The target is the flagellar secretion chaperone FliS from Calditerricola satsumensis.

Target sequence: MNPTMQQYRQQVVQTATPAQLLLMLYDGAIRFTKQAIVATKEKRIQEAHEANLRVQDIVREWMVTLDPSYPIAQNLMALYDYFLHLLIQANVKKDAAPLEELLGYLEELRDAWAQAAKQVAGQMALAEGGAKR

Starting minibinder: MISLKEIIREAVRESVKYLKKNYDKLSKEERRVLVQFVLYLSFLALLIEKNPKLAEFGIKKIEKFFKKIPKSFKEVKKFIKKQFKKIKKKVKQ

This is the structural model for those sequences.
């Protein structure tokens, strides 16, 4: 990767909001989960395994980057642990069904985070504008 | 003395434990209901952390979700009702 492209990527990451960064990570996980599903159904076992491992890497990165001092992080850790369970089941069973289940959750979570980001922004604006008269 | 945040955290942990222990016995839709419950609990915890006044909003969201759970999911409904009842009592104190 040439240095100019690396600088550009760093600038994009630095200017993205926390919600936008989270959504981008969900989009990556969704894309690799879809790849794993197709590869599994077409019996391309090595490709399915590799795509599955990429999703596992993303989920484990989510778990590592969570700030454990926030109570919400512990709840998210539990949910992400279930996602790892689904990925492991799909790998062991060579079965797309647990991946299709996970894909549904990832898409719902992405939408939920997008909705929550809008609501938190609206609530913070209300709190700053006149919540305590 | 158990805080509301700790009650919610325990409910999330118990729900994932239930999911993993019963993975093969639960239908896909029953597992989805439990995951949705975990998500609603997590959002409730987030709302309370940002502004305690939002607890009632979060509780109402979970109540609407609970009413939509199919009656045929008897064991999952019983589990969720038990966990949610503890949370509702603490919020109303």
């Amino acid at each position: 990767m040439n240095p100019t492209m690396q600088q550009y990527r760093q600038q994009v990451v630095q200017t993205a909001t926390p919600a936008q960064l989270l959504l981008m990570l969900y989009d990556g996980a969704i894309r690799f989960t879809k790849q794993a599903i197709v590869a599994t159904k077409e019996k391309r076992i090595q490709e399915a395994h590799e795509a599955n491992l990429r999703v596992q890497d993303i989920v484990r990165e989510w778990m590592v980057t969570l700030d454990p001092s926030y109570p919400i992080a512990q709840n998210l850790m539990a949910l992400y642990d279930y996602f790892l369970h689904l990925l492991i089941q799909a790998n062991v069973k060579k079965d797309a069904a647990p991946l299709e289940e996970l894909l549904g959750y990832l898409e719902e979570l992405r939408d939920a985070w997008a909705q929550a980001a809008k609501q938190v922004a609206g609530q913070m604006a209300l709190a700053e504008g006149g919540a305590k008269r | 003395m158990i805080s509301l945040k700790e009650i919610i955290r325990e409910a999330v942990r118990e729900s994932v434990k239930y999911l993993k222990k019963n993975y093969d016995k639960l239908s896909k839709e029953e597992r989805r209901v439990l995951v949705q419950f975990v998500l609603y609990l997590s959002f409730l915890a987030l709302l309370i952390e940002k502004n305690p006044k939002l607890a009632e909003f979060g509780i109402k969201k979970i109540e609407k979700f609970f009413k939509k759970i199919p009656k045929s999911f008897k064991e999952v409904k019983k589990f969720i009702k038990k966990q949610f009842k503890k949370i509702k009592k603490k919020v109303k104190q």

Every structure and binding change described here is a computational prediction, unconfirmed by measurement.

What happens when the binder takes three edits together: Arg9 to Tyr, Tyr23 to Phe and Lys28 to Arg?

Prediction: The mutant is a far better predicted binder and becomes the incumbent, the design on which further edits are made. On binder helix 1, Tyr9 still lies against target Gln74 but lacks the arginine's hydrogen bond. Phe23 keeps the old ring's contacts with target Tyr82, His85, Leu86 and Gln89, and adds Pro98. On helix 2, Arg28 stays against target Glu101 and also reaches Glu100, hydrogen bonding to its backbone. Binder Lys5, Val38 and Leu54 lose their contacts. This comparison cannot assign the gain to any one edit.

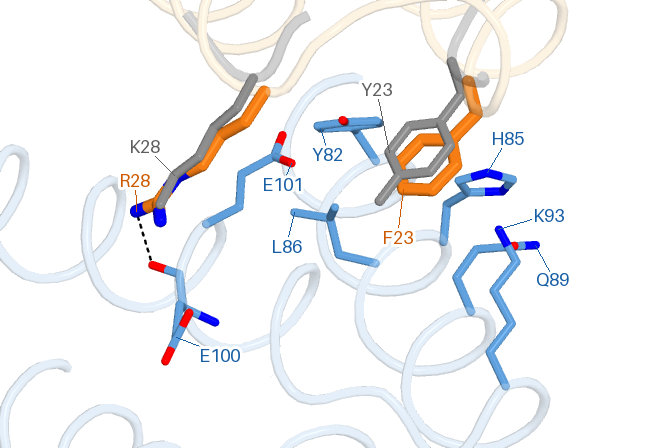
Tyr23 to Phe and Lys28 to Arg, with old side chains gray, new ones orange, and target residues including Tyr82, Leu86, Glu100 and Glu101 blue. These views use one predicted model apiece and draw its polar contacts as dashes; the text follows the consensus of the predictions, so the two can differ.

How does Asp24 to Leu, on binder helix 1, fare?

Prediction: The modelled interface deteriorates sharply, and the incumbent stays. The aspartate forms a salt bridge with target Lys93, whereas the uncharged leucine finds no lasting partner. Binder Phe23 also loses target Gln89 and binder Arg28 no longer rests on Glu100, although binder Lys5 regains target Pro71. The charge pair probably helps secure this end of the helix.

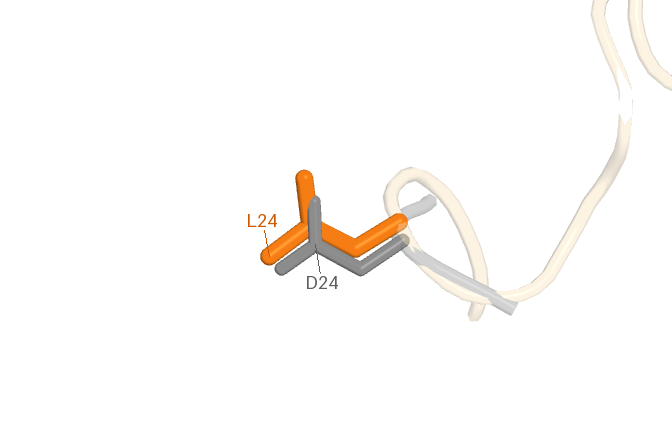
Asp24 to Leu, with the old binder laid onto the new pose and no target residue near enough to draw.

What does the single reversal Phe23 to Tyr do to the binder?

Prediction: Predicted affinity falls steeply, so Phe23 is kept. Tyrosine still meets target Tyr82, His85, Leu86 and Gln89 but loses Pro98, and contacts gained by binder Val38, Phe43 and Leu54 do not compensate. The side chains differ only by a hydroxyl, which suggests that a polar tip fits poorly near the nonpolar target Leu86 and Pro98. It also implies that Phe23 contributes to the first mutant's gain.

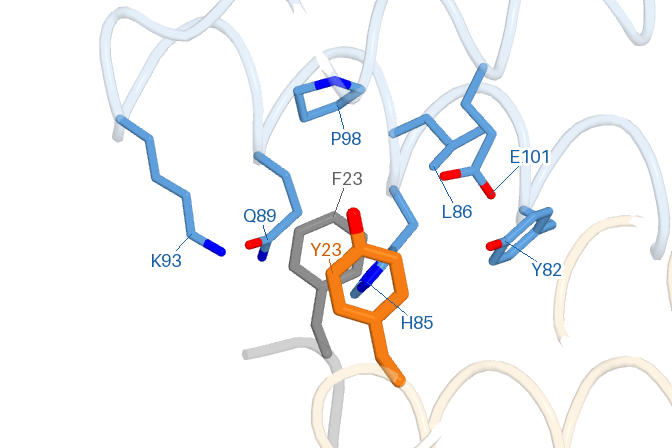
Phe23 to Tyr among target Tyr82, His85, Leu86, Gln89 and Pro98.

What follows from Arg31 to Tyr on binder helix 2?

Prediction: This is a much poorer predicted binder, and it is set aside. The arginine lies along target Glu101 and forms a salt bridge with it. The mutant cannot be placed reliably on the target, so its contacts are unknown, but losing the positive charge is a plausible cause.

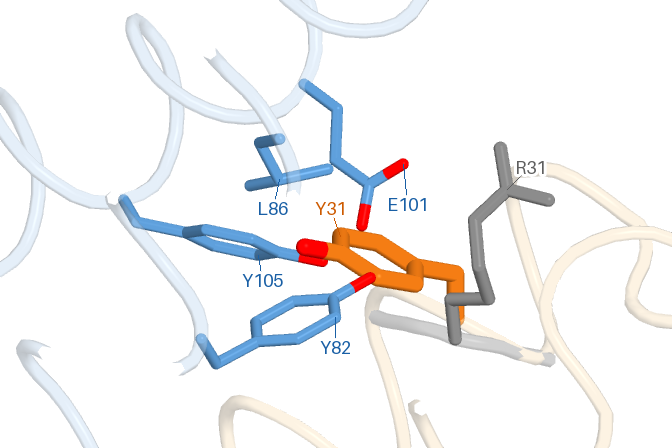
Arg31 to Tyr, overlaid on the earlier pose, with target Tyr82, Leu86, Glu101 and Tyr105.

How does the binder respond to Phe23 to Val?

Prediction: A large fall in predicted affinity leaves the incumbent in place. No trustworthy bound arrangement emerges. Valine is hydrophobic but short and branched, and probably cannot span the patch from target Tyr82 to Pro98 that the phenyl ring covers.

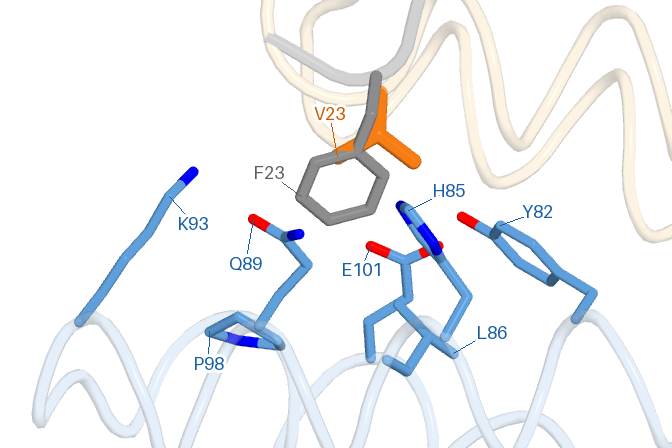
Phe23 to Val, overlaid on the earlier pose, with target Tyr82, His85, Leu86 and Pro98.

What comes of combining Lys20 to Ala, Arg31 to Lys and Leu46 to Arg in the binder?

Prediction: The combination is a far poorer predicted binder and is dropped. In the incumbent, Lys20 on helix 1 pairs with target Asp81 and touches His85, while on helix 2 Arg31 pairs with target Glu101 and Leu46 rests on target Ile72. The edits remove one charge, shorten a charged side chain and put a charge at a hydrophobic contact. Any of these could hurt, and the mutant has no dependable pose to inspect.

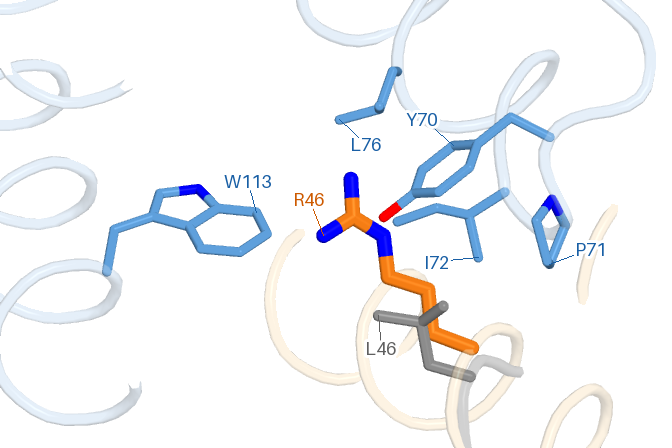
Leu46 to Arg, overlaid on the earlier pose, with target Pro71, Ile72, Leu76 and Trp113.

What is the effect of Ala45 to Leu on binder helix 2?

Prediction: The modelled interface improves, and this mutant becomes the incumbent. Alanine only grazes target Ile72 and Asn75, whereas leucine settles against Ile72. Elsewhere, binder Tyr9 gains a hydrogen bond to the backbone of target Pro71, and binder Arg28 stops leaning on target Glu100. The longer nonpolar side chain seems to fill space that a methyl group leaves open.

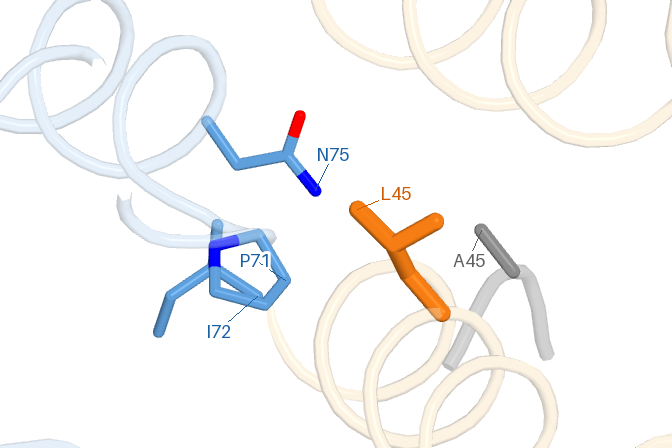
Ala45 to Leu beside target Pro71, Ile72 and Asn75.

Where do the binder edits Phe23 to Trp, Phe43 to Leu and Lys61 to Glu lead?

Prediction: Predicted affinity falls a long way, and none of the edits is retained. The mutant's position on the target is uncertain. In the incumbent, Phe43 on helix 2 and Lys61 on helix 3 have no steady target partner, while Phe23 is closely engaged with the patch around target Leu86. The bulkier tryptophan is therefore the likeliest cause, though it is not tested alone.

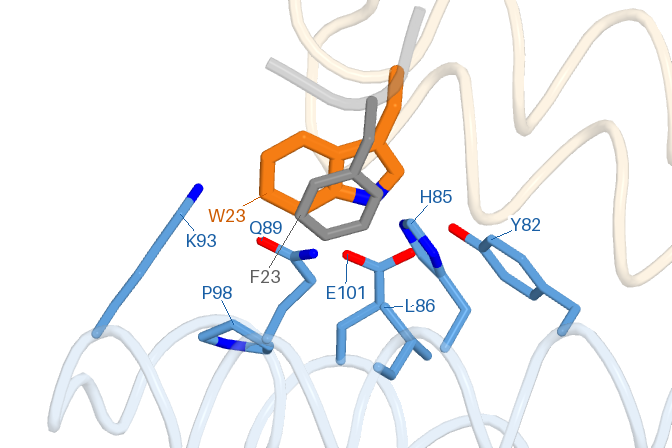
Phe23 to Trp with target Tyr82, His85, Leu86, Gln89 and Pro98.

What about Ser42 to Phe on binder helix 2?

Prediction: The result is a much poorer predicted binder, so Ser42 stays. Its small hydroxyl hydrogen bonds to target Asn75. Phenylalanine cannot make that bond and may crowd the site, though without a credible model of the complex both explanations remain inferences.

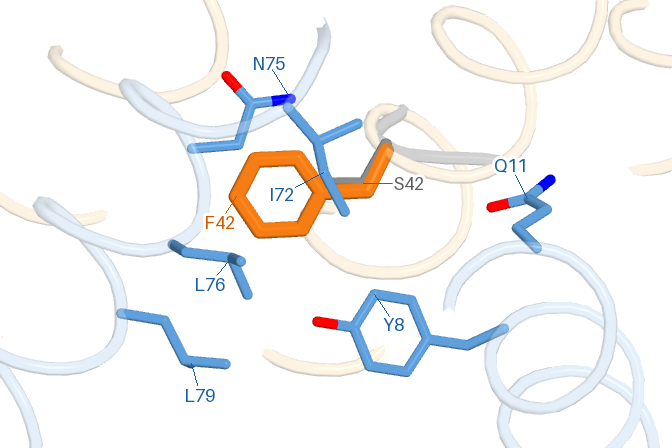
Ser42 to Phe, overlaid on the earlier pose, with target Ile72, Asn75, Leu76 and Leu79.

How does the neighbouring binder edit, Phe43 to Asp, turn out?

Prediction: Predicted affinity rises, making this the new incumbent. Neither side chain holds a steady contact with the target, and the only contact gained is some way off, where binder Arg28 again rests on target Glu100. A charged residue may suit an exposed position better than a hydrophobic ring, but the contacts do not explain the gain.

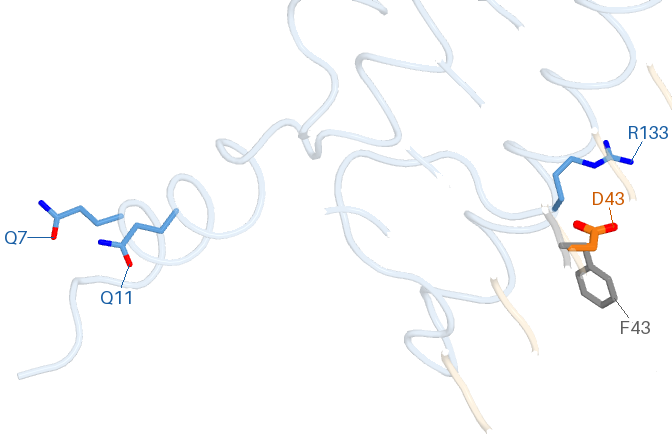
Phe43 to Asp with target Gln7, Gln11 and Arg133.

What do Val16 to Ile, Gln36 to Ala and Leu46 to Ile do together in the binder?

Prediction: The modelled interface is about as good as before, and the incumbent stands. On helix 1, Ile16 keeps target Ala78 and adds Tyr82. On helix 2, Ala36 gives up the glutamine's hydrogen bond to target Glu108, and Ile46 touches target Ile72 as leucine does. The edits may each matter little, or a gain may cancel a loss.

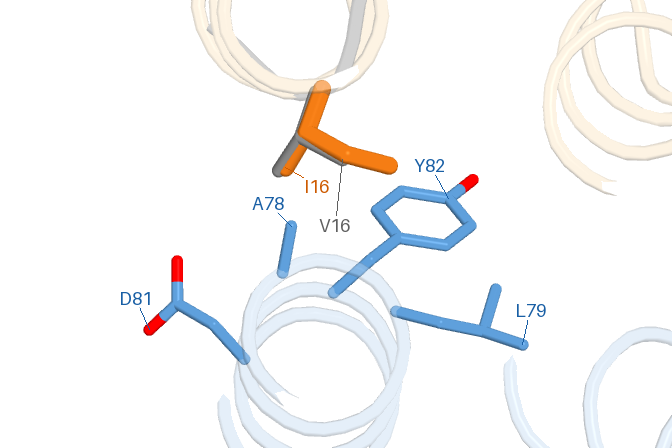
Val16 to Ile near target Ala78, Leu79, Asp81 and Tyr82.

And the binder edits Leu19 to Val, Lys20 to Leu and Arg32 to Lys?

Prediction: Together they give a far poorer predicted binder, which is discarded. The incumbent's Leu19 touches target Tyr82, its Lys20 pairs with target Asp81, and its Arg32, on helix 2, lies on target Tyr105 while pairing with Glu108. The mutant finds no convincing placement. Shorter reach at positions 19 and 32 or the missing charge at 20 could be responsible.

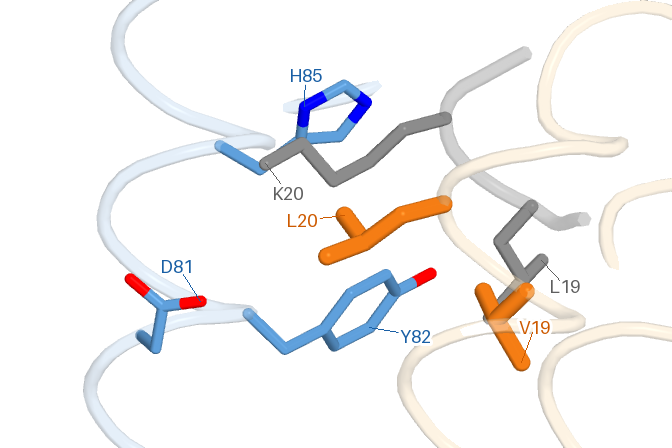
Lys20 to Leu and Leu19 to Val with target Asp81, Tyr82 and His85.

What does Arg31 to Phe do on binder helix 2?

Prediction: Predicted affinity falls heavily, and Arg31 remains. As with tyrosine here, the bound arrangement is unresolved. Neither ring can replace the salt bridge to target Glu101, which supports the idea that this site favors a long, positively charged side chain.

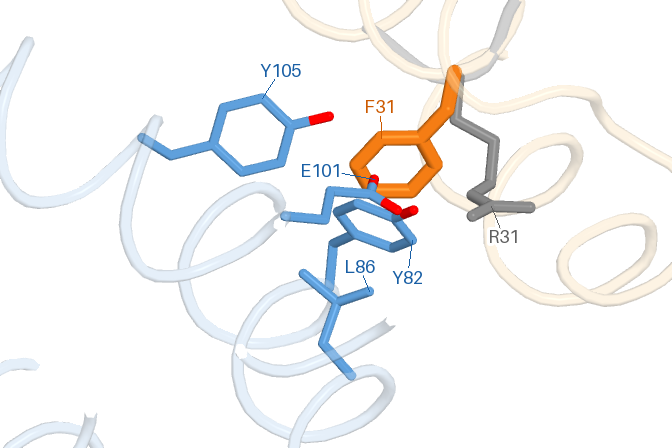
Arg31 to Phe, overlaid on the earlier pose, with target Tyr82, Leu86, Glu101 and Tyr105.

How does Tyr9 to Leu, on binder helix 1, compare with the incumbent?

Prediction: The modelled interface deteriorates, so Tyr9 is kept. Leucine still touches target Gln74 and adds Asn75, but it has no hydroxyl to offer the backbone of Pro71. The cost may come from losing the broad ring, the hydrogen bond or both.

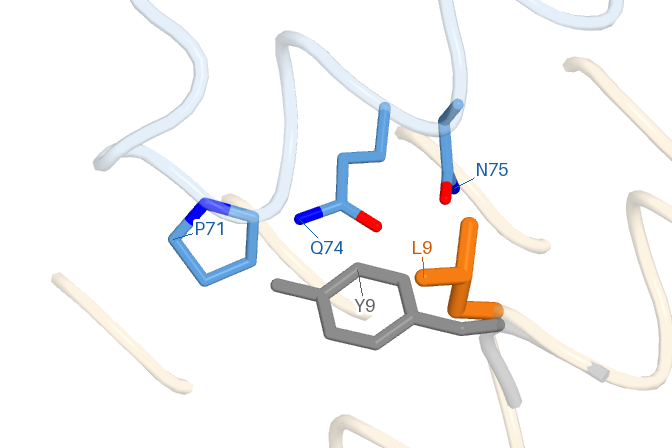
Tyr9 to Leu beside target Pro71, Gln74 and Asn75.

What results from Glu49 to Met on binder helix 2?

Prediction: Predicted affinity is essentially unchanged, and the edit is not adopted. Both side chains rest against target Pro71, so this contact appears not to depend on the glutamate's charge.

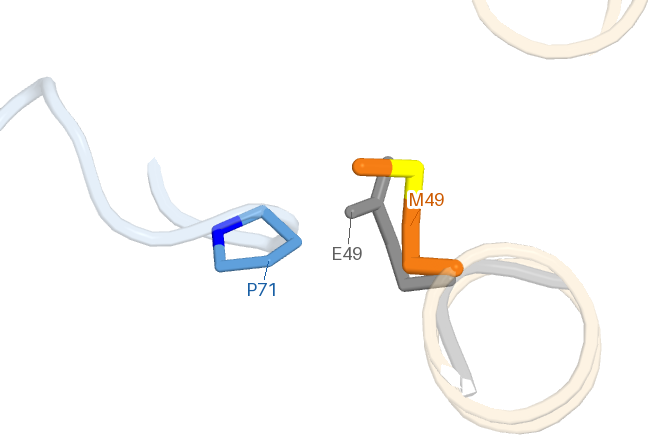
Glu49 to Met beside target Pro71.

How does the binder fare with Phe23 to Met?

Prediction: The modelled interface deteriorates greatly, and the incumbent holds. Methionine reaches target Leu86, Gln89 and Pro98 but loses Tyr82 and His85, and binder Arg28 no longer lies on target Glu100. A flexible chain apparently cannot stand in for a flat ring against those two aromatic target residues.

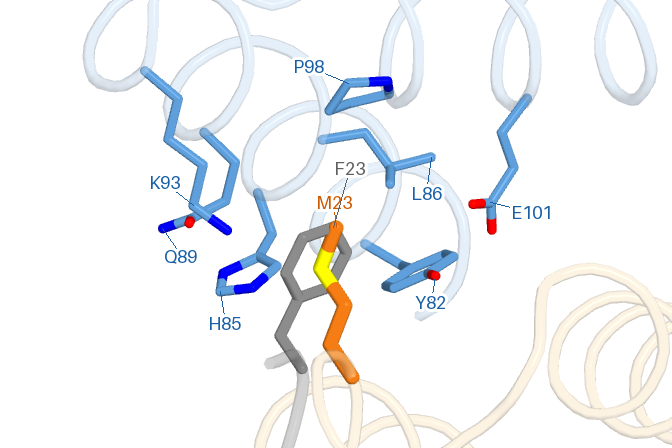
Phe23 to Met among target Tyr82, His85, Leu86, Gln89 and Pro98.

What happens with Leu45 to Met on binder helix 2?

Prediction: The mutant is a comparable predicted binder, and Leu45 stays. Methionine keeps target Ile72 and adds Asn75, and binder Leu46 now touches target Pro71. Either long nonpolar side chain seems to serve. Binder Tyr9 loses its hydrogen bond to target Pro71 at no net cost, suggesting that the bond is dispensable or offset by the new contacts.

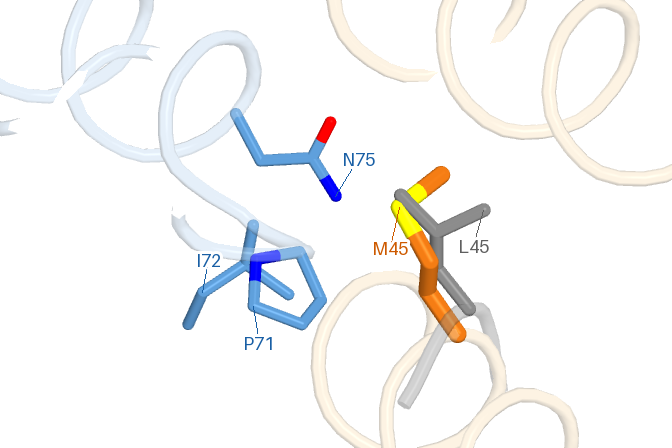
Leu45 to Met beside target Pro71, Ile72 and Asn75.

The best design overall carries Arg9 to Tyr, Tyr23 to Phe, Lys28 to Arg, Phe43 to Asp and Ala45 to Leu. It is a far better predicted binder than the start, and its interface is modelled with confidence.

Final minibinder: MISLKEIIYEAVRESVKYLKKNFDKLSREERRVLVQFVLYLSDLLLLIEKNPKLAEFGIKKIEKFFKKIPKSFKEVKKFIKKQFKKIKKKVKQ

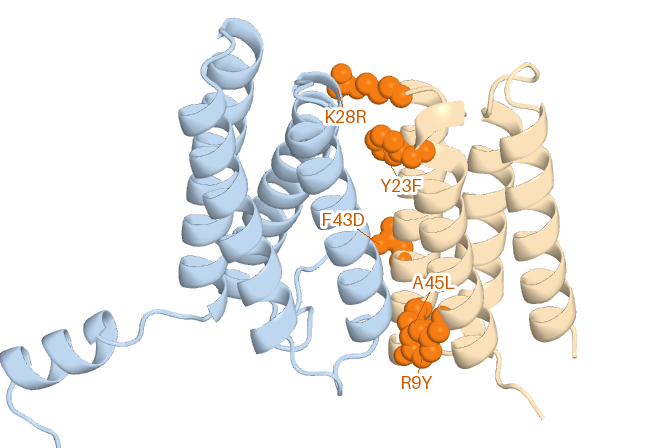
The whole final complex, with the target pale blue, the binder pale orange and side chains that differ from the start as orange spheres.

Against FliS, the predictions favor a binder whose first two helices combine closely fitted hydrophobic contacts with charge pairs. The clearest preference is for phenylalanine at binder position 23, against target Tyr82, His85, Leu86, Gln89 and Pro98. Single edits also support binder Asp24 opposite target Lys93, binder Arg31 opposite target Glu101, the small polar binder Ser42 beside target Asn75, and tyrosine over leucine at position 9, near target Gln74. At position 45, leucine or methionine gives the reach to meet target Ile72. Binder Leu19, Lys20, Arg28 and Arg32 look worth keeping for target Tyr82, Asp81, Glu100 and Glu108 respectively, though they are edited only in combinations.

There is some freedom at binder position 49 and perhaps at 16, 36 and 46, and aspartate is preferred to phenylalanine at 43 for unclear reasons. The predictions argue against a hydroxyl or a nonaromatic side chain at 23, a bulky ring at 42, and trading the salt bridges at 24 or 31 for uncharged bulk.